Q: An arginine juts from one strand of this target, an SprT-like domain-containing protein from Verrucomicrobiota, with more arginines in the loop beyond.

The target sequence is: MLSVRERRTTKSPGEGHLIGSSHDVDLESKAREILYELGANKLACAIRVEWNSRLKTSAGRADYRHKLISLNPRLFEHPAEIDRTLRHELAHILAQFRAGRRRILPHGAEWRKACRDLGIADEKRCHNLPFPAKRYVARFMYRCPNCRQEFPRVHRARRAVACLACCRAHNGGEFDARFRLVLVSCSGGL

The starting minibinder, 66 residues long, is: MVFRLSRDEKRELEPQMTPEMRVGRYAVYQLKNGFFVVVNAYDPDEIYLVDSPDDDVLDEFLDELQ

Predicted complex (target, then binder):
């Protein structure tokens, strides 16, 4: 077997870094300035913002543990939404920062207050972007062979999944291959 | 988006949770609005809310947990 696959590892570290994510200095500076103006100086020093190409339909992601905001590169198709998306994700991090170790609901009172302070007081709990409408049209139907419950999916399942209800009823909640979901139809071409 | 939830926050959502699938160590439920709740079957304190109805977003998250 040749070591031809050795060439799949590029000698350009920055290029390999861009496969899944890339740092955005300008948006980080913007987030830092916003947090500084709100008095969250320690958070402002730690905040990071990246573009993450592994995000497909989600507009962004907030990771409080790492003080990281990940944004979907498809926002370049909707540049007017970048600032609002950044502030939406920042609201989650700011709300948790203000609460410290206290557990809070993701879209509770703390989040709503953070949204007001960030200038997005009317922000909805679900940040929907104008991605193609068909992304939520189920094209694949899976079924549990035991209970016959159907599970519509937008994308083909990438791993073995089982019907949770049947696993709970018949195997103490543990994965059971008897209840592995089976693809029973796909809709074409629409 | 994905958020860590407390047990109390999960309890507030339980009336809306419908069992969906078991994947590895995780039990996945769906809420009425299409979002997902992911619970570690072996650690009742490991609870996530997936703030999207898109099953590819869910699958991406589950891959990161592996």
């Amino acid at each position: 077997m040749l070591s031809v696959r050795e060439r799949r590892t590029t000698k350009s570290p920055g290029e390999g870094h861009l496969i899944g994510s890339s740092h955005d200095v300008d948006l980080e500076s913007k987030a830092r300035e916003i947090l500084y103006e709100l008095g969250a100086n320690k958070l402002a020093c730690a905040i990071r913002v990246e573009w993450n190409s592994r995000l497909k339909t989600s507009a962004g992601r907030a990771d409080y543990r790492h003080k990281l905001i990940s944004l979907n590169p498809r926002l370049f198709e909707h540049p007017a939404e970048i600032d609002r998306t950044l502030r939406h994700e920042l609201a989650h991090i700011l709300a948790q920062f203000r609460a410290g170790r206290r557990r809070i609901l993701p879209h509770g009172a703390e989040w709503r207050k953070a949204c007001r302070d960030l200038g997005i007081a009317d922000e909805k709990r679900c940040h929907n972007l104008p991605f193609p409408a068909k992304r939520y049209v189920a094209r694949f139907m899976y079924r549990c062979p035991n209970c016959r419950q159907e599970f519509p999916r937008v994308h083909r399942a990438r791993r073995a999944v089982a019907c949770l209800a049947c696993c709970r009823a018949h195997n103490g909640g543990e994965f059971d291959a008897r209840f592995r979901l089976v693809l029973v139809s796909c809709s074409g071409g629409l | 988006m994905v958020f860590r939830l407390s047990r109390d926050e999960k309890r507030e959502l339980e009336p809306q949770m419908t069992p969906e699938m078991r994947v590895g160590r995780y039990a996945v439920y769906q809420l009425k609005n299409g979002f997902f709740v992911v619970v570690n079957a072996y650690d009742p304190d490991e609870i996530y809310l997936v703030d999207s109805p898109d099953d590819d977003v869910l699958d991406e998250f589950l891959d990161e947990l592996q």

How do they meet?

A: That arginine, target R153, pairs with aspartates on the binder's second helix, while the binder's second strand makes backbone hydrogen bonds with target A162 and L164. All structures and outcomes here are computed, not measured.

Q: What does V to M at position 23, in that second strand, do?

A: Predicted affinity rises sharply, making this the running best. Like valine, methionine rests against target R159 and V161, but the binder shifts: its P19 moves from target L164 and A165 to F151, and its E20 gains a salt bridge to target R168. The longer, flexible side chain may allow better seating.

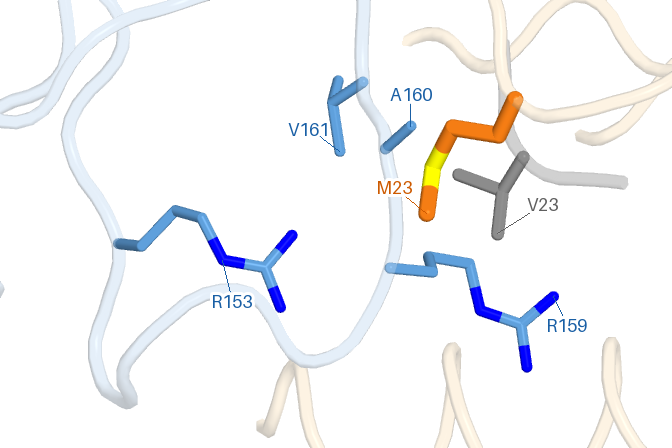
V to M at position 23, with the old side chain gray, the new one orange, and target R153, R159, A160 and V161 blue. Each close-up shows one of several predicted models, with close polar atoms joined by dashes; the description keeps to bonds found in a majority of the models.

Q: And M to F at position 21, on the same strand?

A: The design comes out far behind in the prediction. Methionine touches target F151 and V161; phenylalanine keeps V161 but trades F151 for R153. The binder moves and loses its bridge to target R168, suggesting that a rigid ring fits poorly here.

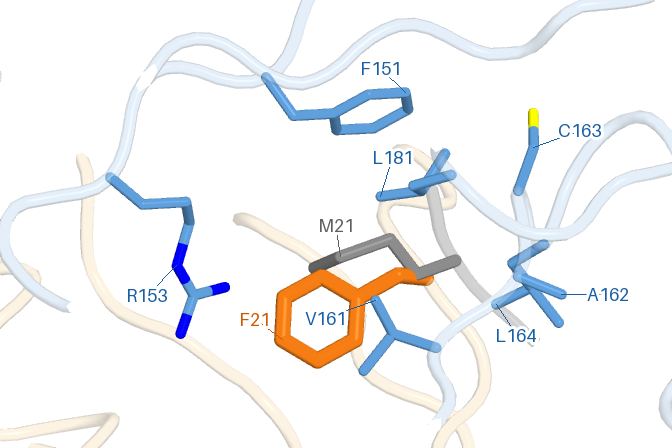
M to F at position 21, among target residues including F151, R153 and V161.

Q: What about E to Y at position 60 and L to E at position 62, in the second helix?

A: Computed binding goes down. Position 60 goes from grazing target R158 to having no steady partner. Glutamate at 62 still lies against target R159 but forms no salt bridge, so it may sacrifice leucine's nonpolar surface for nothing. Either substitution could be responsible.

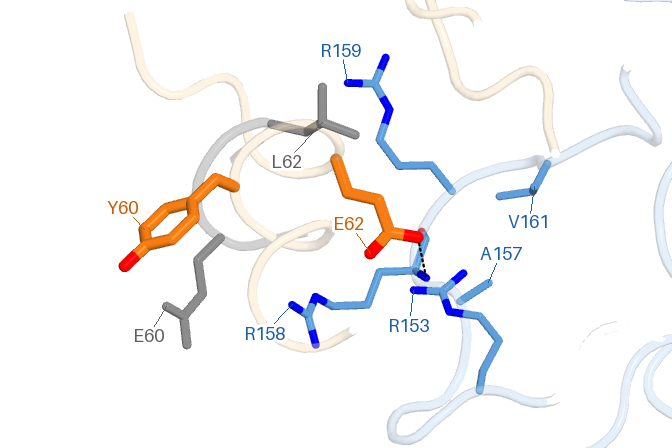
E to Y at position 60 and L to E at position 62, near target R158 and R159.

Q: Take R to E at position 22, in the second strand, with D to S at loop position 54.

A: The modelled interface deteriorates badly, and the binder has no reliable placement. Its R22 normally lies against target L164 and F175 and pairs with E174, which glutamate would probably repel. Serine may also forfeit the hydrogen bond from binder D54 to target H155.

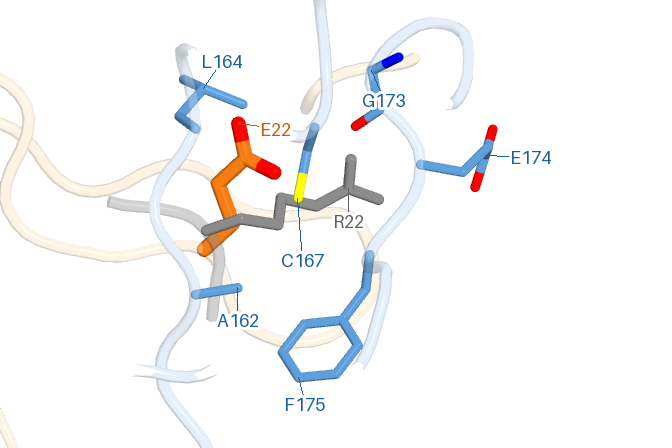
R to E at position 22, overlaid on the earlier pose beside target L164, E174 and F175.

Q: How about F to L at position 3, in the first strand, and D to L at position 55, in the second helix?

A: This design is predicted to bind much more weakly. Position 3 lets go of target P106. Binder D55 pairs with target R153 and hydrogen-bonds to the backbone of V154 and H155, whereas leucine can do neither and only touches target P152. That lost polar network is a plausible cause.

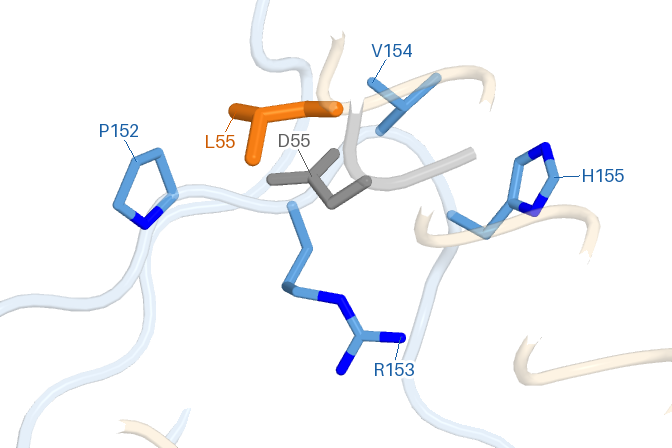
D to L at position 55, with target P152 through H155.

Q: In the second strand, what of E to I at position 20 plus M to D at position 21?

A: Predicted affinity falls steeply, and no trustworthy pose emerges. Isoleucine cannot keep glutamate's salt bridge to target R168, and aspartate would put a charge where methionine meets the nonpolar target residues F151 and V161.

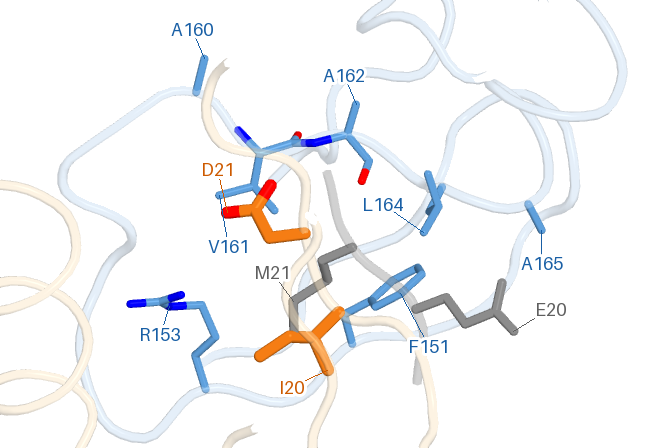
E to I at position 20 and M to D at position 21, overlaid on the earlier pose near target F151, V161 and L164.

Q: And A to M at position 27 with Y to W at position 29, in the third strand?

A: The modelled interface improves, and both substitutions join the running best. Methionine settles against target L164, which alanine hardly reaches. Tryptophan only skims target L164 and R168, giving up tyrosine's hydrogen bond to the latter, while binder D59 gains a salt bridge to target R159. Methionine's added nonpolar contact may help, though neither substitution is tested alone.

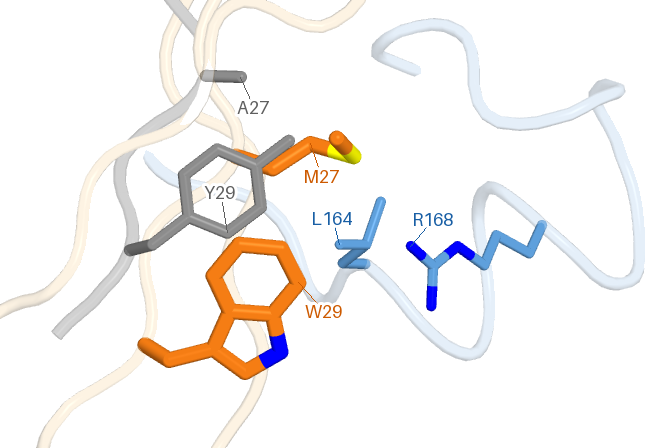
A to M at position 27 and Y to W at position 29, with target L164 and R168.

Q: What happens with E to I at position 20 and P to D at loop position 53?

A: Computed binding goes down a long way. Aspartate hydrogen-bonds to target T57 but abandons proline's contact with target Y136, and the binder shifts. Isoleucine keeps the backbone bond to target L164 but loses the R168 salt bridge. The new contacts apparently do not compensate.

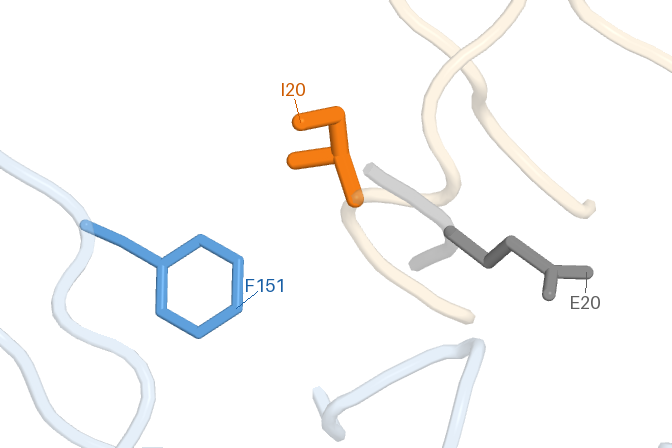
E to I at position 20 near target F151, with the old binder overlaid on the new pose.

Q: Suppose P to D at position 53 comes with D to E at position 55 and D to R at position 63?

A: That lands far behind in the prediction, without a dependable pose. Binder D63, in the second helix, normally pairs with target R158 and R159, so arginine there would face like charges. The other substitutions may disturb contacts with target Y136 and R153.

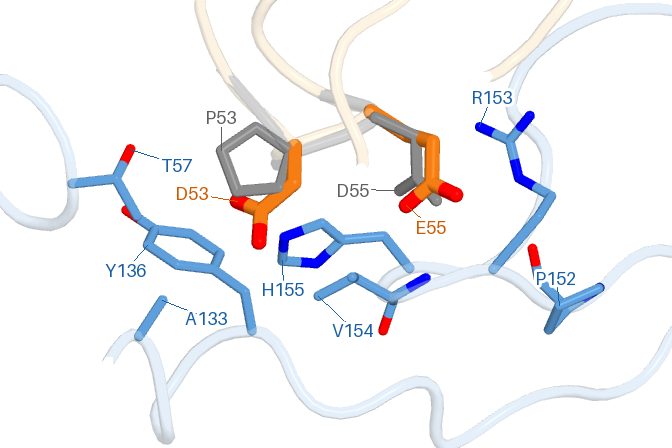
P to D at position 53 and D to E at position 55, overlaid on the earlier pose near target T57, Y136 and R153.

Q: What about F to Y at position 3, M to D at position 23 and D to E at position 55?

A: Predicted affinity falls heavily, even though aspartate 23 adds a salt bridge to target R159 and glutamate 55 keeps the old contacts. Tyrosine loses target H92, and binder D54 and D56 lose their hold on target H155 and R158. Glutamate's extra length may displace those neighbours.

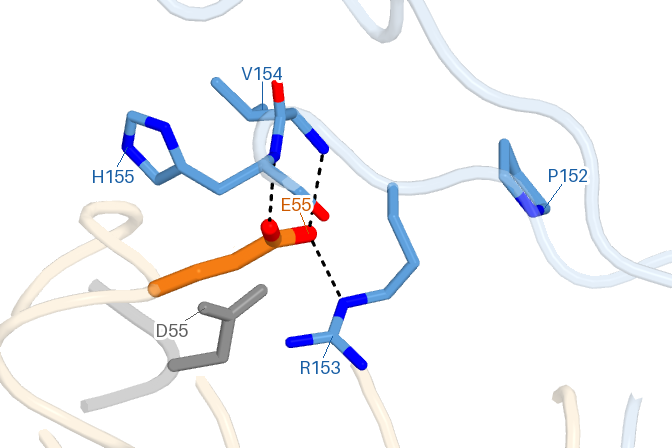
D to E at position 55, with target P152 through H155.

Q: And D to L at position 63 alone?

A: It is predicted to bind more weakly. The salt bridges to target R158 and R159 give way to a glancing touch on R159, and as the binder shifts, its D59 loses that arginine too. Negative charge appears useful here.

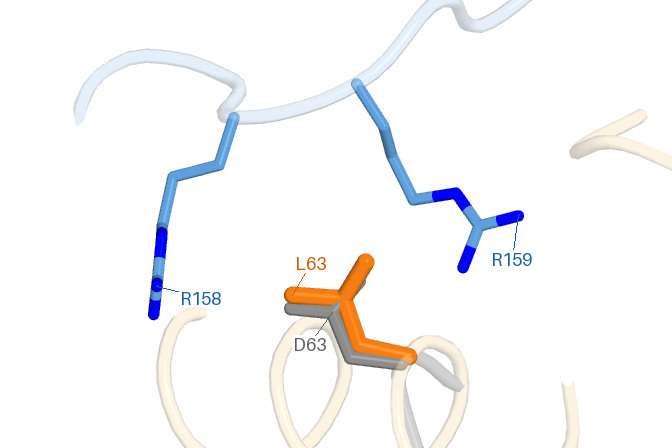
D to L at position 63 near target R158 and R159, with the old binder overlaid on the new pose.

Q: Consider F to D at position 3, E to Y at position 9 in the first helix, and D to L at position 56 in the second.

A: The modelled interface deteriorates greatly. In a shifted pose, position 3 leaves target H92, P106 and H107 for T57, and position 9 leaves target R125 for N128. Leucine 56 loses aspartate's contact with target H155 and its bridge to R158, while the preceding binder loop detaches from target Y136. The blame cannot be apportioned.

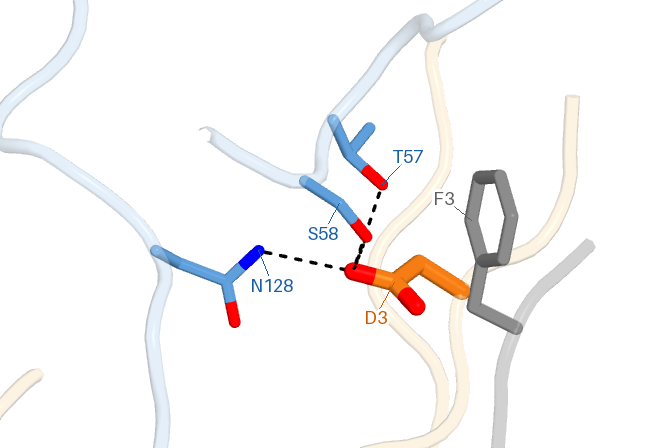
F to D at position 3 near target T57, S58 and N128, with the old binder overlaid on the new pose.

Q: How do F to A at position 3 and G to Y at loop position 24 fare?

A: They come out far behind in the prediction. Alanine has no steady partner, while tyrosine leans on target F175, which glycine scarcely meets. The binder moves, losing contacts with target H155, R158 and R159. Perhaps the loop needs glycine's flexibility.

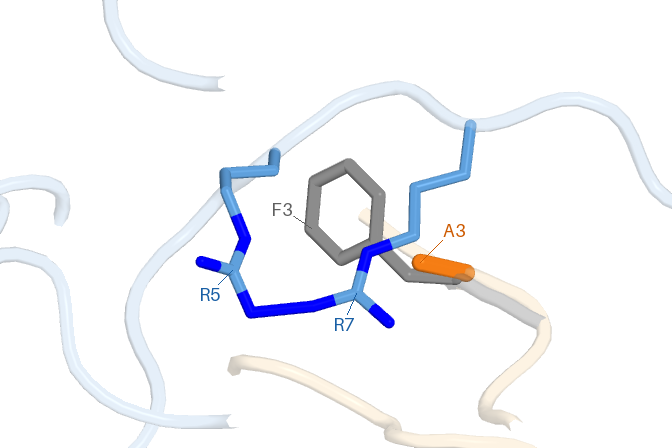
F to A at position 3 near target R5 and R7, with the old binder overlaid on the new pose.

Q: What of D to Q at position 55, D to Y at position 56 and E to D at position 60?

A: Computed binding goes down sharply. Glutamine still hydrogen-bonds to the target backbone and tyrosine still touches target H155, but their predecessors' salt bridges to target R153 and R158 vanish. A new bridge from binder D60 to target R158 seems insufficient to replace them.

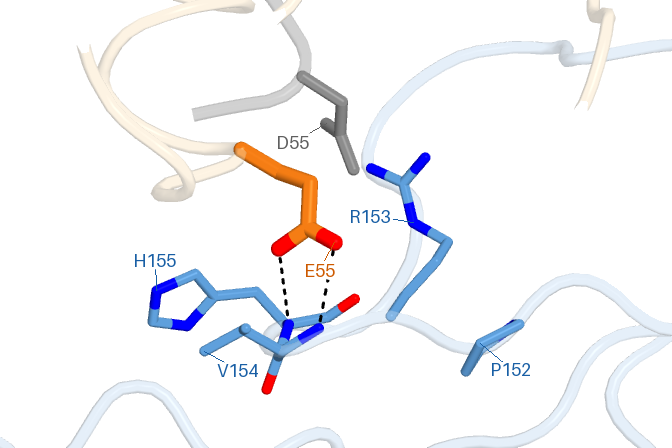
D to E at position 55, with target P152 through H155.

Q: Those substitutions belong to the design after this one, which instead has M to I at position 21, M to I at position 23 and D to E at position 55. How does it fare?

A: Predicted affinity falls steeply. The isoleucines keep the methionines' partners, target F151, R159 and V161, and glutamate keeps the backbone hydrogen bonds, but binder positions 55 and 59 both lose their salt bridges to target R153. A mispositioned charge, stiffer branched side chains, or both may be at fault.

Q: Then how do the contacts elsewhere change with D to Q at position 55, D to Y at position 56 and E to D at position 60?

A: In that design, far behind in the prediction, the binder shifts and its D54 loses the hydrogen bond to target H155, although its W29 settles against target L164.

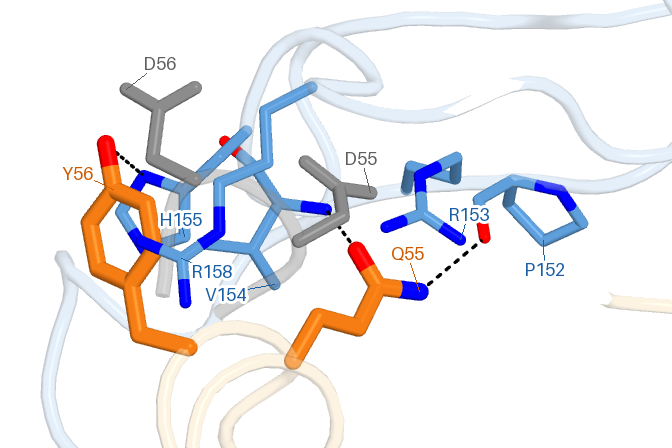
D to Q at position 55 and D to Y at position 56, near target R153, H155 and R158.

Q: And F to T at position 3 alone?

A: Computed binding holds about level, and the running best stays. Contacts with target H92, P106 and H107 give way to a hydrogen bond with target R125. The ring appears dispensable, hinting that earlier losses involving this position owe much to the accompanying substitutions.

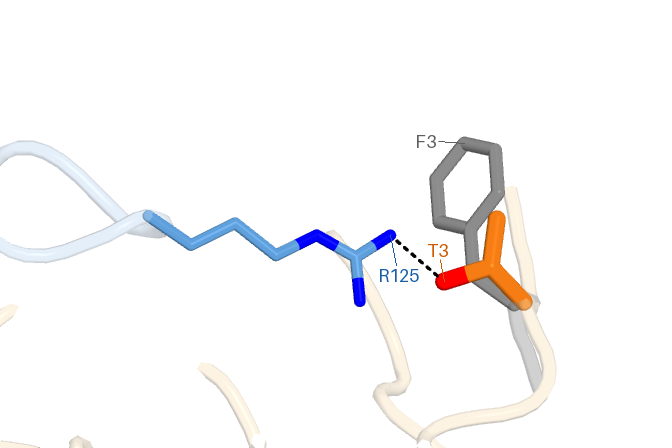
F to T at position 3 near target R125, with the old binder overlaid on the new pose.

Q: What about N to Y at loop position 33 with D to Y at position 55?

A: The design is predicted to bind far more weakly, and its placement is uncertain. Binder N33 only brushes target N128, so the likelier cause is a bulky neutral ring replacing the aspartate beside target R153.

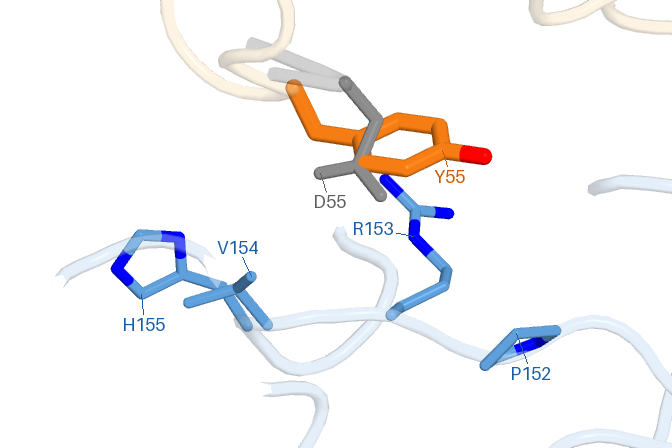
D to Y at position 55, with target P152 through H155.

Q: And E to K at position 9, P to L at position 19 in the second strand, and D to P at loop position 51?

A: Predicted affinity rises, and all three enter the running best. Positions 9 and 51 give up contact with target R125 and a faint touch on S58, while leucine, like proline, rests on target F151 in a shifted pose. Leucine may suit that ring better, but the contacts do not clearly explain the gain.

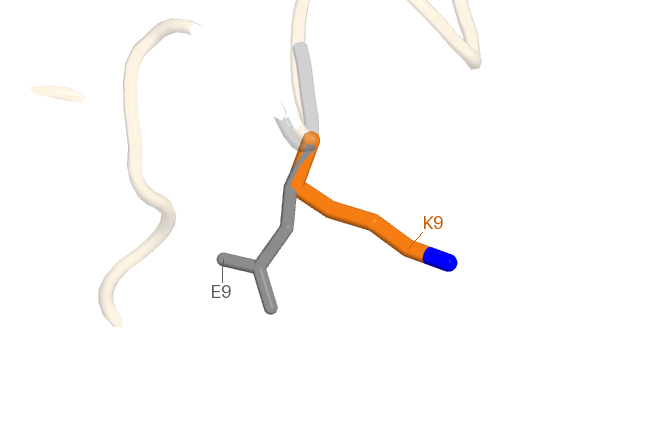
E to K at position 9, with the old binder overlaid on the new pose and no target residue close enough to draw.

Q: Which design is best overall?

A: That one, far ahead of the start in the prediction and with a confidently modelled interface. It carries K9, L19, M23, M27, W29 and P51.

Its sequence is: MVFRLSRDKKRELEPQMTLEMRMGRYMVWQLKNGFFVVVNAYDPDEIYLVPSPDDDVLDEFLDELQ

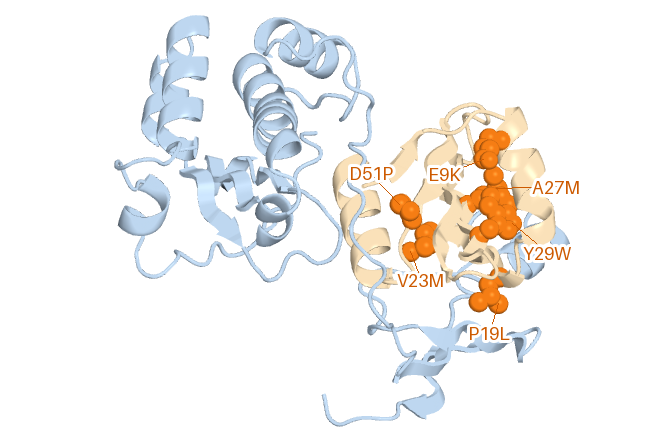
The final complex, with the target pale blue, the binder pale orange, and side chains that differ from the start as orange spheres.

Q: So what does this target want from a binder?

A: The predictions favor a strand hydrogen-bonded to the backbone of target A162 and L164, with flexible methionines at binder positions 21 and 23 against target F151, R159 and V161. Between and beside them, binder E20 and R22 match the charges of target R168 and E174. Binder L19 covers target F151, and binder M27 and W29 cover target L164.

They also favor aspartates at binder positions 54, 55, 56, 59 and 63, facing target R153, H155, R158 and R159. Every design replacing binder D55 falls far behind in the prediction, even with glutamate, though it is never changed alone. Binder position 3 looks more forgiving. The predictions argue against phenylalanine at 21, neutralizing the acidic face, and reversing the charge at 22 or 63.